Side-chain edits to a minibinder against a PqqD family protein

The target is a PqqD family protein from Chloroflexota.

Target sequence: MTTTQISYKFNAPRMIHETIEKETVVIDTESGVYFSITGCGYLVIQLLDHGVSVPELTARLAAGFGLAPAALSTQLEDFIAQLLAEEMVVPVEDGPGASAELILANGDVYAPPVLEKFTDMHDLLLMDPIHDVSDAGWPHRN

Starting binder sequence: NPEIERIRQAYRGTIALRQFLLFIAEQYKENNLPDADELEYRYKQVKIILDEIIDILRERLKQ

Folding the sequences together gives this model.
Amino acid sequence: MTTTQISYKFNAPRMIHETIEKETVVIDTESGVYFSITGCGYLVIQLLDHGVSVPELTARLAAGFGLAPAALSTQLEDFIAQLLAEEMVVPVEDGPGASAELILANGDVYAPPVLEKFTDMHDLLLMDPIHDVSDAGWPHRN
Amino acid sequence: NPEIERIRQAYRGTIALRQFLLFIAEQYKENNLPDADELEYRYKQVKIILDEIIDILRERLKQ
């Protein structure tokens, strides 16, 4: 096999993520949309920070949870497709390699990654300091 | 339960707002905009309050 695998990398700095107690919240700074990632998705995001192909992501998670890769592969493919559709990840050439460490919390049980999208703060999070909107510089009306 | 869902939305939204404010403060510094130091100072004050709110909401969601 001589094919270069496509790797995906988290779309920083446009997207910002933070994980608290195994839930990752992601903000898209361009659209004002934000997301919740649950299940094992926080581990997927750790690997995506460094760049990873879907096969390698699957192999690492499967090994970490003591599962066969076939038990996870469709769920992870579907999850990555969802992240791509939201532009949360971008393809990269010949990913930087699979040197990133996967850190599992003690006692973790596999749960499928779940993405949930929120647009309720969309207009509030779209702060554009362009000259037309803020002639006095900082917005004074808010 | 509608109340729990509102609390969950507030929790996630507050985390997102905190991250967005940090991003704006960093952009001001990176671009040497005139209010960068004032924005960073104000962000740090607000962040303390937002962190407390996040903790309260997280505790509520555990019950």

Every structure and binding outcome reported here is computed, not measured.

(1) In the K62R variant, predicted recognition of the target is poorer than in the starting design, which is the first reference. Binder K62, on helix 2, forms a salt bridge with target E21. Arginine keeps the positive charge, yet the candidate cannot be placed reliably on the target, so there are no new contacts to explain the loss. The edit is dropped.

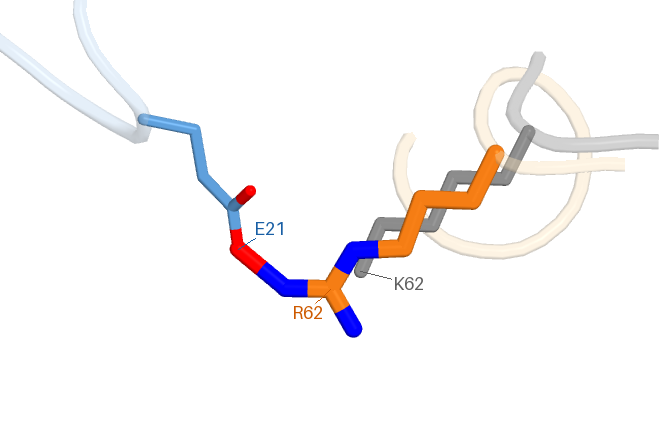
Binder edit K62R beside target E21, with the old side chain in gray, the new one in orange and the target residue in blue. Here and below, any dashes link polar atoms that lie close in one sampled model; the text goes by what most predictions agree on, which may be fewer bonds.

(2) After K62M, the binder is expected to bind more loosely than the reference. Methionine is about as long as lysine but has no charge to pair with target E21. Loss of that salt bridge is a plausible cause, although the modelled complex is too uncertain to confirm it, and the arginine result suggests that charge alone is not enough. K62 stays.

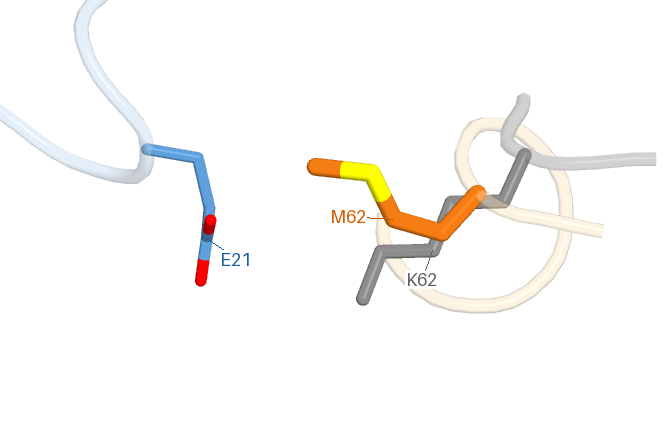
Binder edit K62M beside target E21.

(3) Introduced together into the reference, G13N and Y28F produce a loss in predicted binding. Both sites are on binder helix 1, where G13 grazes target Y34 and M121 and Y28 just reaches target W138. One edit adds a polar side chain and the other removes a hydroxyl. No dependable binding geometry emerges and neither edit is tested alone, so the cause is unresolved. Both are dropped.

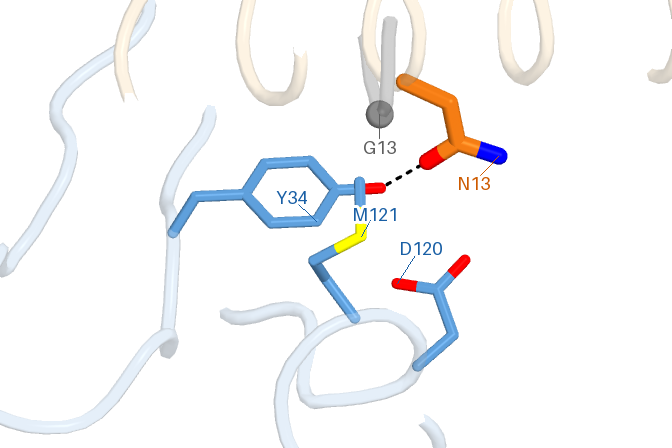
Binder edit G13N with target Y34, D120 and M121.

(4) The binder is modified through Q9R and Q19I, and its predicted affinity rises. On helix 1, binder Q9 rests against target F118, whereas R9 forms a salt bridge with target D120. Binder Q19 lies against target I16, E18 and I27 and hydrogen-bonds to E18; I19 gives up that bond and keeps the contacts with I16 and I27. Binder F20 also gains contact with target I27. The new charge pair, a better hydrophobic match at position 19, or both could account for the gain. This candidate becomes the reference.

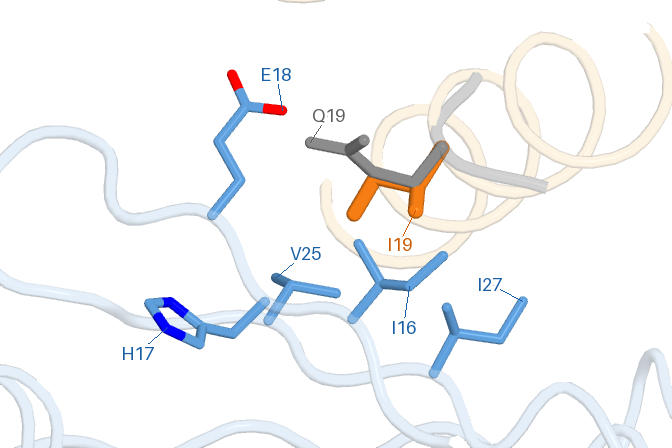
Binder edit Q19I with target I16, H17, E18, V25 and I27.

(5) In the F20L variant, predicted recognition of the target is intact. Binder F20, on helix 1, spans target I27 and L125, while the smaller leucine reaches only I27. A hydrophobic side chain that holds I27 thus appears sufficient in this setting. With no advantage to the edit, the reference keeps F20.

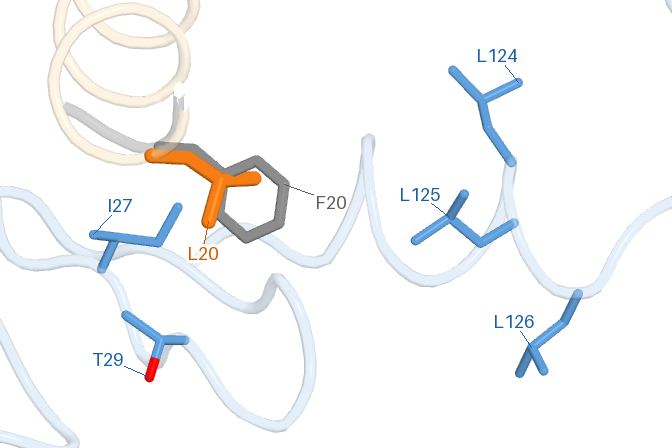
Binder edit F20L with target I27, T29, L124, L125 and L126.

(6) After I54A and R58V, the binder is predicted to bind far more loosely. On helix 2, binder I54 only brushes target I20, but R58 lies across target I20 and E21 and forms a salt bridge with the latter. The candidate has no trustworthy placement on the target. Shortening both side chains and removing the charge may deprive helix 2 of its hold, though the share of each edit is unknown. Neither is kept.

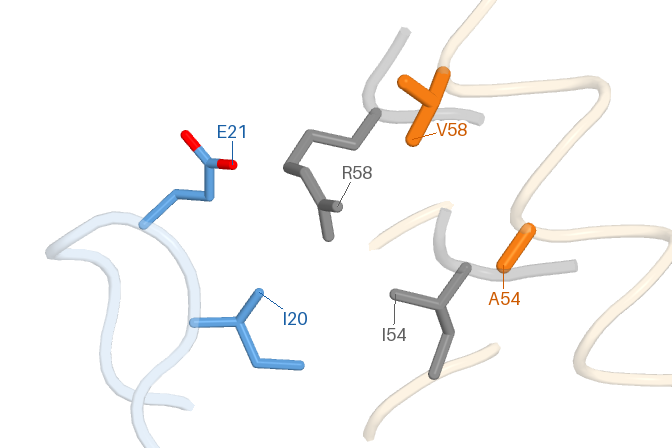
Binder edits R58V and I54A with target I20 and E21.

(7) Introduced into the reference, Y11D and F23L produce a large loss in predicted binding. On helix 1, binder Y11 lightly touches target I20 and E23, and binder F23 sits against target I16 and T29. Aspartate could be repelled by target E23, and leucine could cover less surface than the ring it replaces. Both ideas remain conjecture, because the edits come together and the resulting complex is too uncertain to interpret. The reference is unchanged.

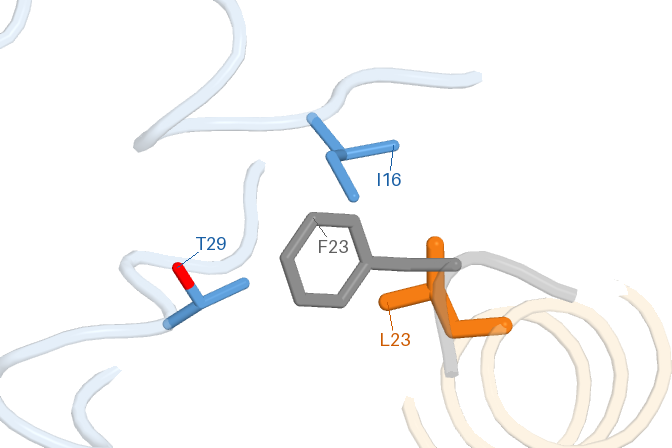
Binder edit F23L with target I16 and T29.

(8) The binder is modified through G13W, and its predicted affinity holds steady. Where the helix 1 glycine scarcely meets target Y34 and M121, tryptophan packs against both. However, binder F20 loses its contact with target L125. The site seems able to accommodate a large ring, perhaps with packing gained in one place offset by packing lost in another. G13 is retained.

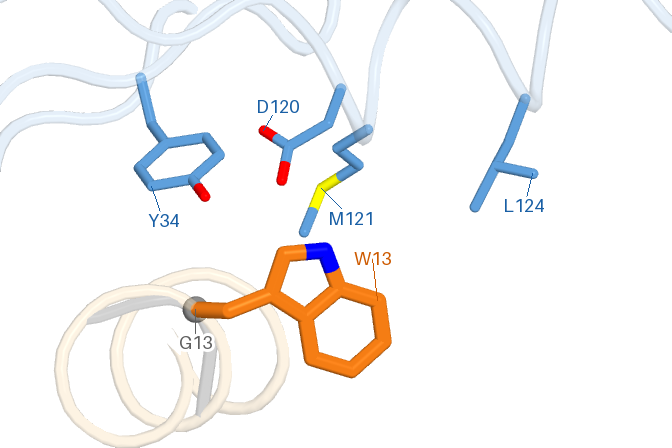
Binder edit G13W with target Y34, D120, M121 and L124.

(9) In the F23E variant, predicted recognition of the target is poorer. Binder F23 covers target I16 and T29 from helix 1, whereas the glutamate touches only I16. The likely costs are the lost contact with target T29 and the placement of a charged group beside a hydrophobic side chain. The edit is not carried forward.

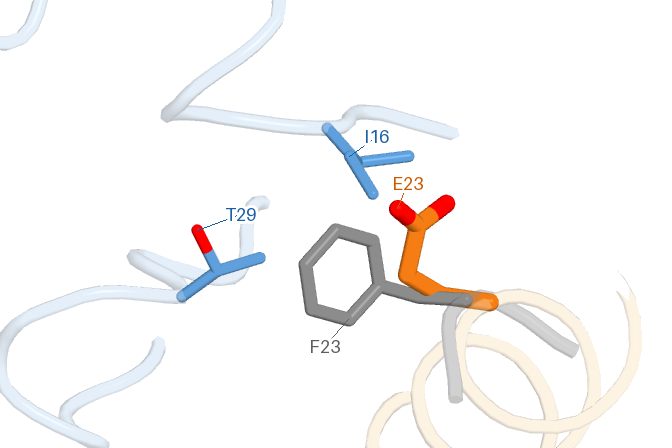
Binder edit F23E with target I16 and T29.

(10) After R12Y, the binder is predicted to bind much more tightly. Binder R12, on helix 1, forms salt bridges with target E23 and E116 and lies against target S36 and F118. Tyrosine gives up the salt bridges, but keeps the packing and hydrogen-bonds to target E23. Elsewhere, binder I19 gains contact with target V25, and binder E5 comes close to the like-charged target E116. A rigid ring with a polar tip may suit this partly aromatic surface well enough to outweigh the poorer charge pairing. This candidate becomes the reference.

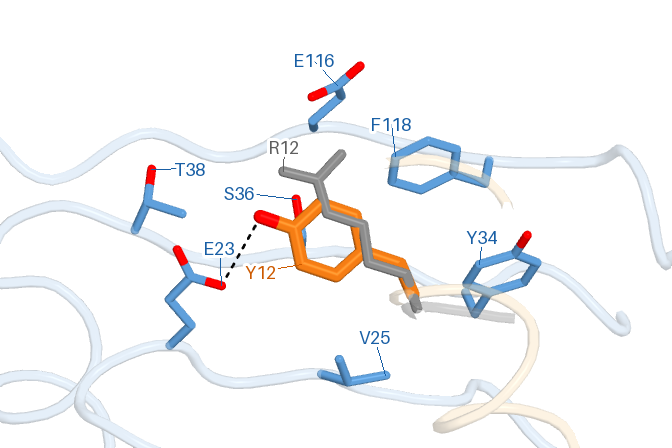
Binder edit R12Y with target E23, V25, S36, E116 and F118.

(11) Introduced into the reference, R8Y produces a loss in predicted binding. Binder R8, on helix 1, forms a salt bridge with target E116; tyrosine hydrogen-bonds to that residue instead and packs against it and target F118. Binder Y11 gains a hydrogen bond to target E23, binder Y12 and I24 reach target V25 and P129 respectively, and binder E5 is no longer close to E116. On helix 2, however, R58 and K62 lose their salt bridges with target E21. The lost charge pairs appear to matter more than the added contacts, and R8 stays.

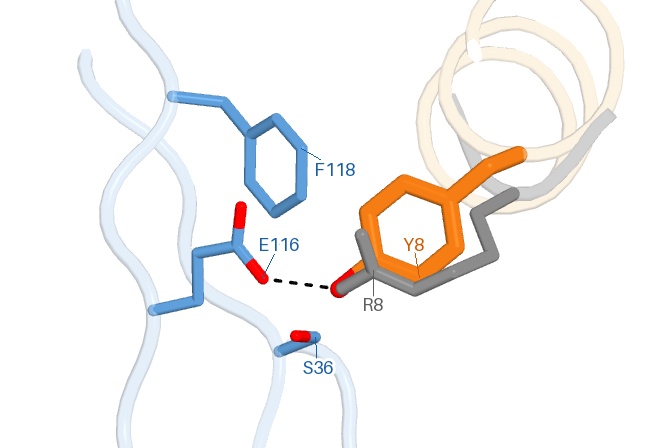
Binder edit R8Y with target S36, E116 and F118.

(12) The binder is modified through F23Y, and its computed affinity is about the same. Tyrosine at this helix 1 position covers target I16 and T29 just as phenylalanine does. Taken with the loss for glutamate, this suggests that the ring supplies the useful contact and that an added hydroxyl makes little difference. The reference keeps F23.

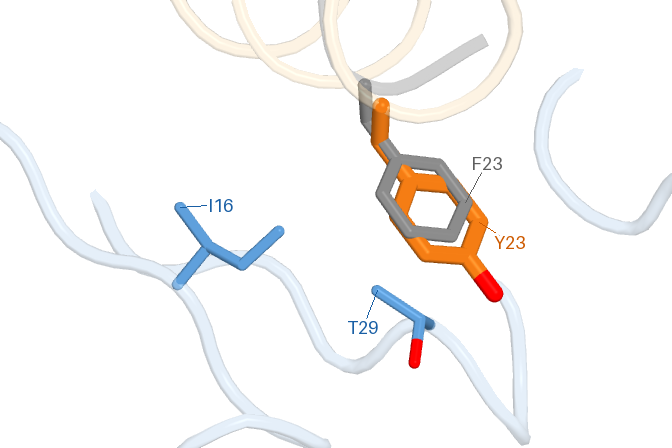
Binder edit F23Y with target I16 and T29.

(13) In the I19V variant, modelled recognition of the target is poorer. In the current reference, binder I19 on helix 1 contacts the target strand residues I16, E18, V25 and I27. Valine, one carbon smaller, no longer reaches V25. The binder also shifts on the target: its Y11 gains a hydrogen bond to target E23, while its R58 and K62 lose their salt bridges with target E21. Valine probably underfills the site, with effects that extend to helix 2. The edit is dropped.

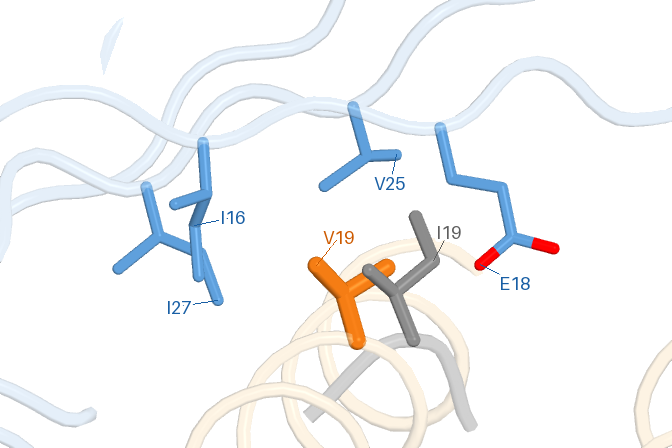
Binder edit I19V with target I16, E18, V25 and I27.

(14) After G13I, the binder is expected to bind more loosely. Isoleucine presses against target Y34 and M121, which glycine hardly reaches, so the contacts do not explain the loss. Size alone is also an unlikely cause, since tryptophan is tolerated in an earlier reference. A side chain that branches next to the backbone may fit poorly at this point of helix 1. G13 stays.

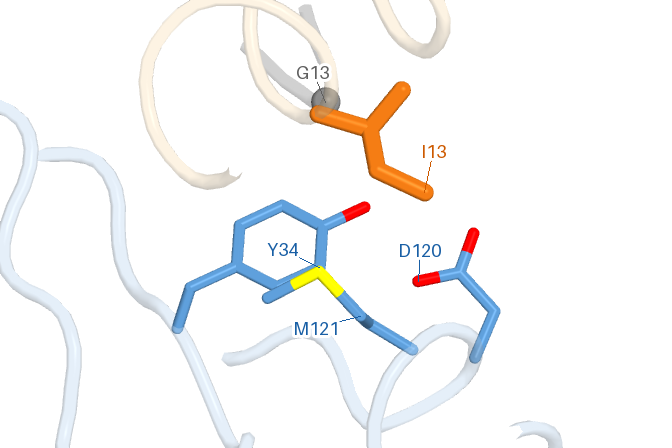
Binder edit G13I with target Y34, D120 and M121.

(15) Introduced together into helix 1 of the reference, Y11R and F20I reduce predicted binding. Binder R11 forms a salt bridge with target E23, replacing the tyrosine's marginal contacts with target I20 and E23. Isoleucine at binder position 20 keeps contact with target L125 but loses target I27. Binder Y28 gains contact with target I130, and binder K62 loses its salt bridge with target E21. The loss of I27 may matter, as the tolerated leucine keeps that contact, but the two edits cannot be separated. Neither is kept.

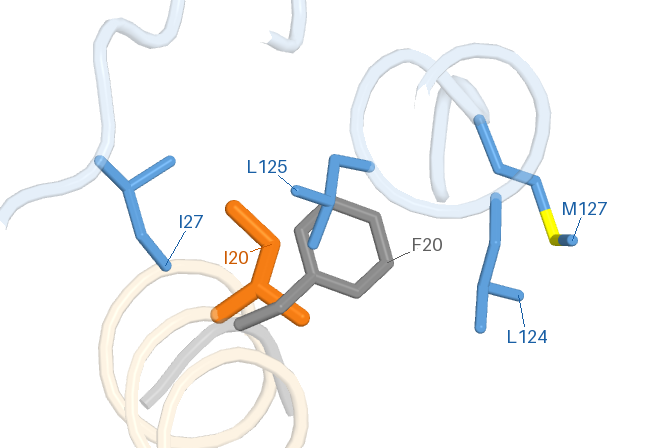
Binder edit F20I with target I27, L124, L125 and M127.

(16) The binder is modified through R18Y and F23Q, both on helix 1, and its predicted affinity falls sharply. Tyrosine touches target E18 but cannot form the salt bridge that binder R18 makes with it. Glutamine keeps the contact with target I16 and loses target T29. The hydrogen bond to target E23 passes from binder Y12 to Y11, and binder R58 and K62 lose their salt bridges with target E21. New contacts from binder I24 and Q27 to target P129 and I130, respectively, apparently do not compensate. Either edit could drive the rearrangement, and both are dropped.

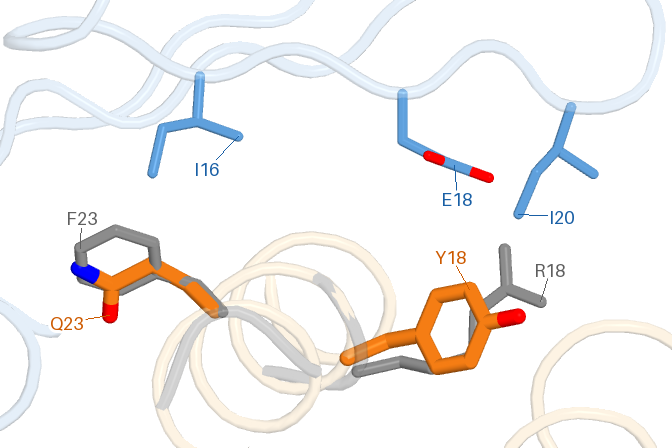
Binder edits F23Q and R18Y with target I16, E18 and I20, the old binder being laid onto the new pose.

(17) In the I19M variant, predicted recognition of the target is much better. From helix 1, methionine keeps the isoleucine's contacts with target I16, E18, V25 and I27 and extends to target H17. Binder F20 also gains contact with target G32. A longer, flexible, nonpolar side chain probably fills this strand surface more completely, in line with the loss for the shorter valine. This candidate becomes the reference.

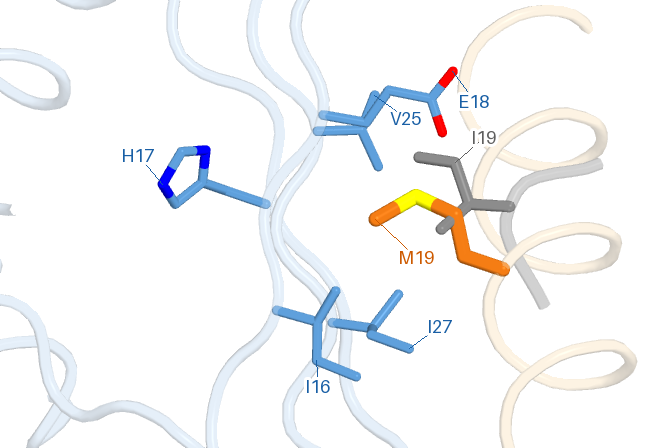
Binder edit I19M with target I16, H17, E18, V25 and I27.

(18) After M19E, the binder is predicted to bind far more loosely. Glutamate loses the methionine's contacts with target I16, H17, V25 and I27 and rests only against target E18, which carries the same charge. Lost hydrophobic packing and charge repulsion probably act together. Because the two side chains are of similar length, reach seems useful here only when the side chain is nonpolar. New contacts from binder Y12 to target V25, and from binder F20 to target T29 in place of G32, do not make up the difference. M19 stays.

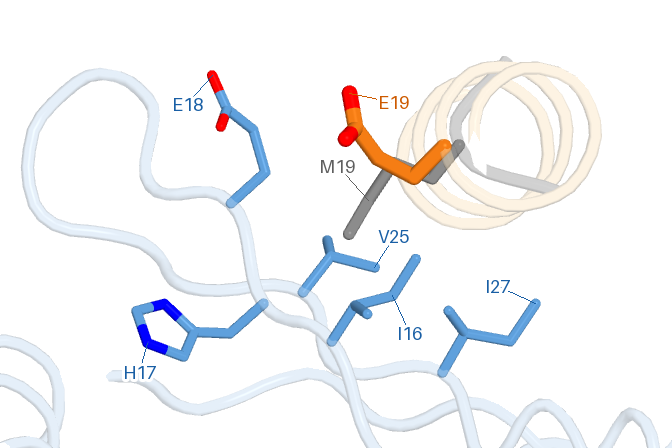
Binder edit M19E with target I16, H17, E18, V25 and I27.

(19) Introduced into the reference, R9W produces a large loss in predicted binding. In this reference, binder R9 on helix 1 lies against target F118. Tryptophan does the same, and binder Y12 gains contact with target V25, so the contacts do not account for the loss. Positive charge may be useful near target E116 and D120, or the rigid indole may be hard to accommodate. The edit is dropped.

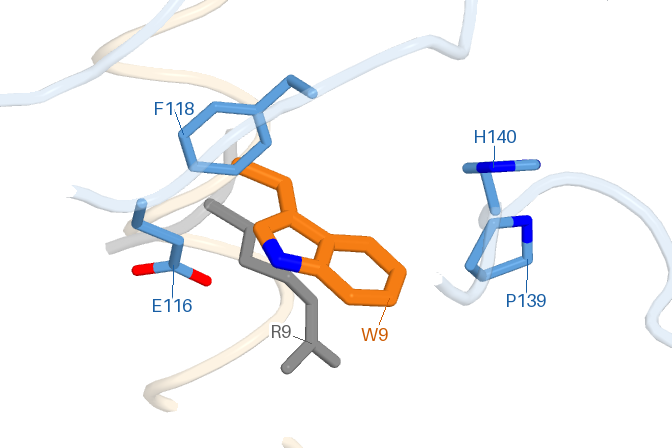
Binder edit R9W with target E116, F118, P139 and H140.

The best design overall is candidate 17, which differs from the start by Q9R, R12Y and Q19M. It is predicted to bind far better than the starting design, and its interface is modelled with confidence.

Final binder sequence: NPEIERIRRAYYGTIALRMFLLFIAEQYKENNLPDADELEYRYKQVKIILDEIIDILRERLKQ

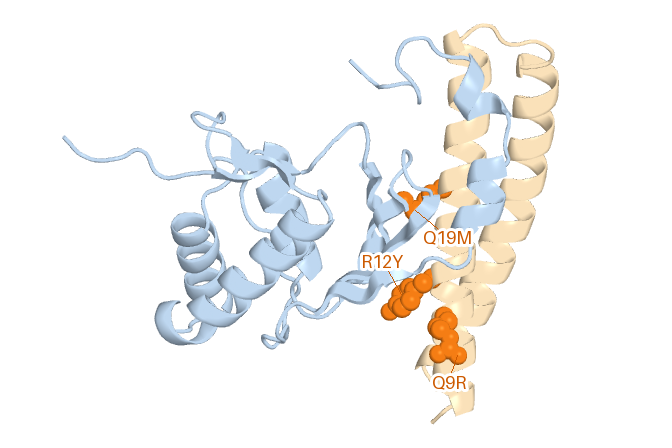
The whole final complex, with the target in pale blue, the binder in pale orange and the side chains that differ from the start as orange spheres.

The predictions favor a binder whose first helix lays nonpolar side chains across the target's strands, with the clearest gains at binder positions 19 and 12. Position 19 does best with methionine, which covers target I16, H17, E18, V25 and I27; branched residues do less well, and glutamate does far worse. Position 12 prefers tyrosine to arginine, with a ring against target S36 and F118 and a hydrogen bond to target E23. Binder position 23 accepts phenylalanine or tyrosine over target I16 and T29, but not glutamate. Binder position 20 accepts phenylalanine or, in an earlier reference, leucine against target I27. Binder I15, A16 and L17 complete the nonpolar face but are untested.

Around this core, the predictions favor positive side chains facing the target's glutamates: binder R8 with target E116, binder R18 with target E18, and binder R58 and K62 with target E21. The evidence for R18 and R58 comes only from paired edits, and at position 62 even arginine does not substitute for lysine. Binder position 9 strongly prefers arginine to tryptophan, while position 13 gains nothing from tryptophan and loses with isoleucine. Edits that add contacts elsewhere at the expense of the helix 2 salt bridges are best avoided, since every candidate that makes this trade is predicted to bind more weakly.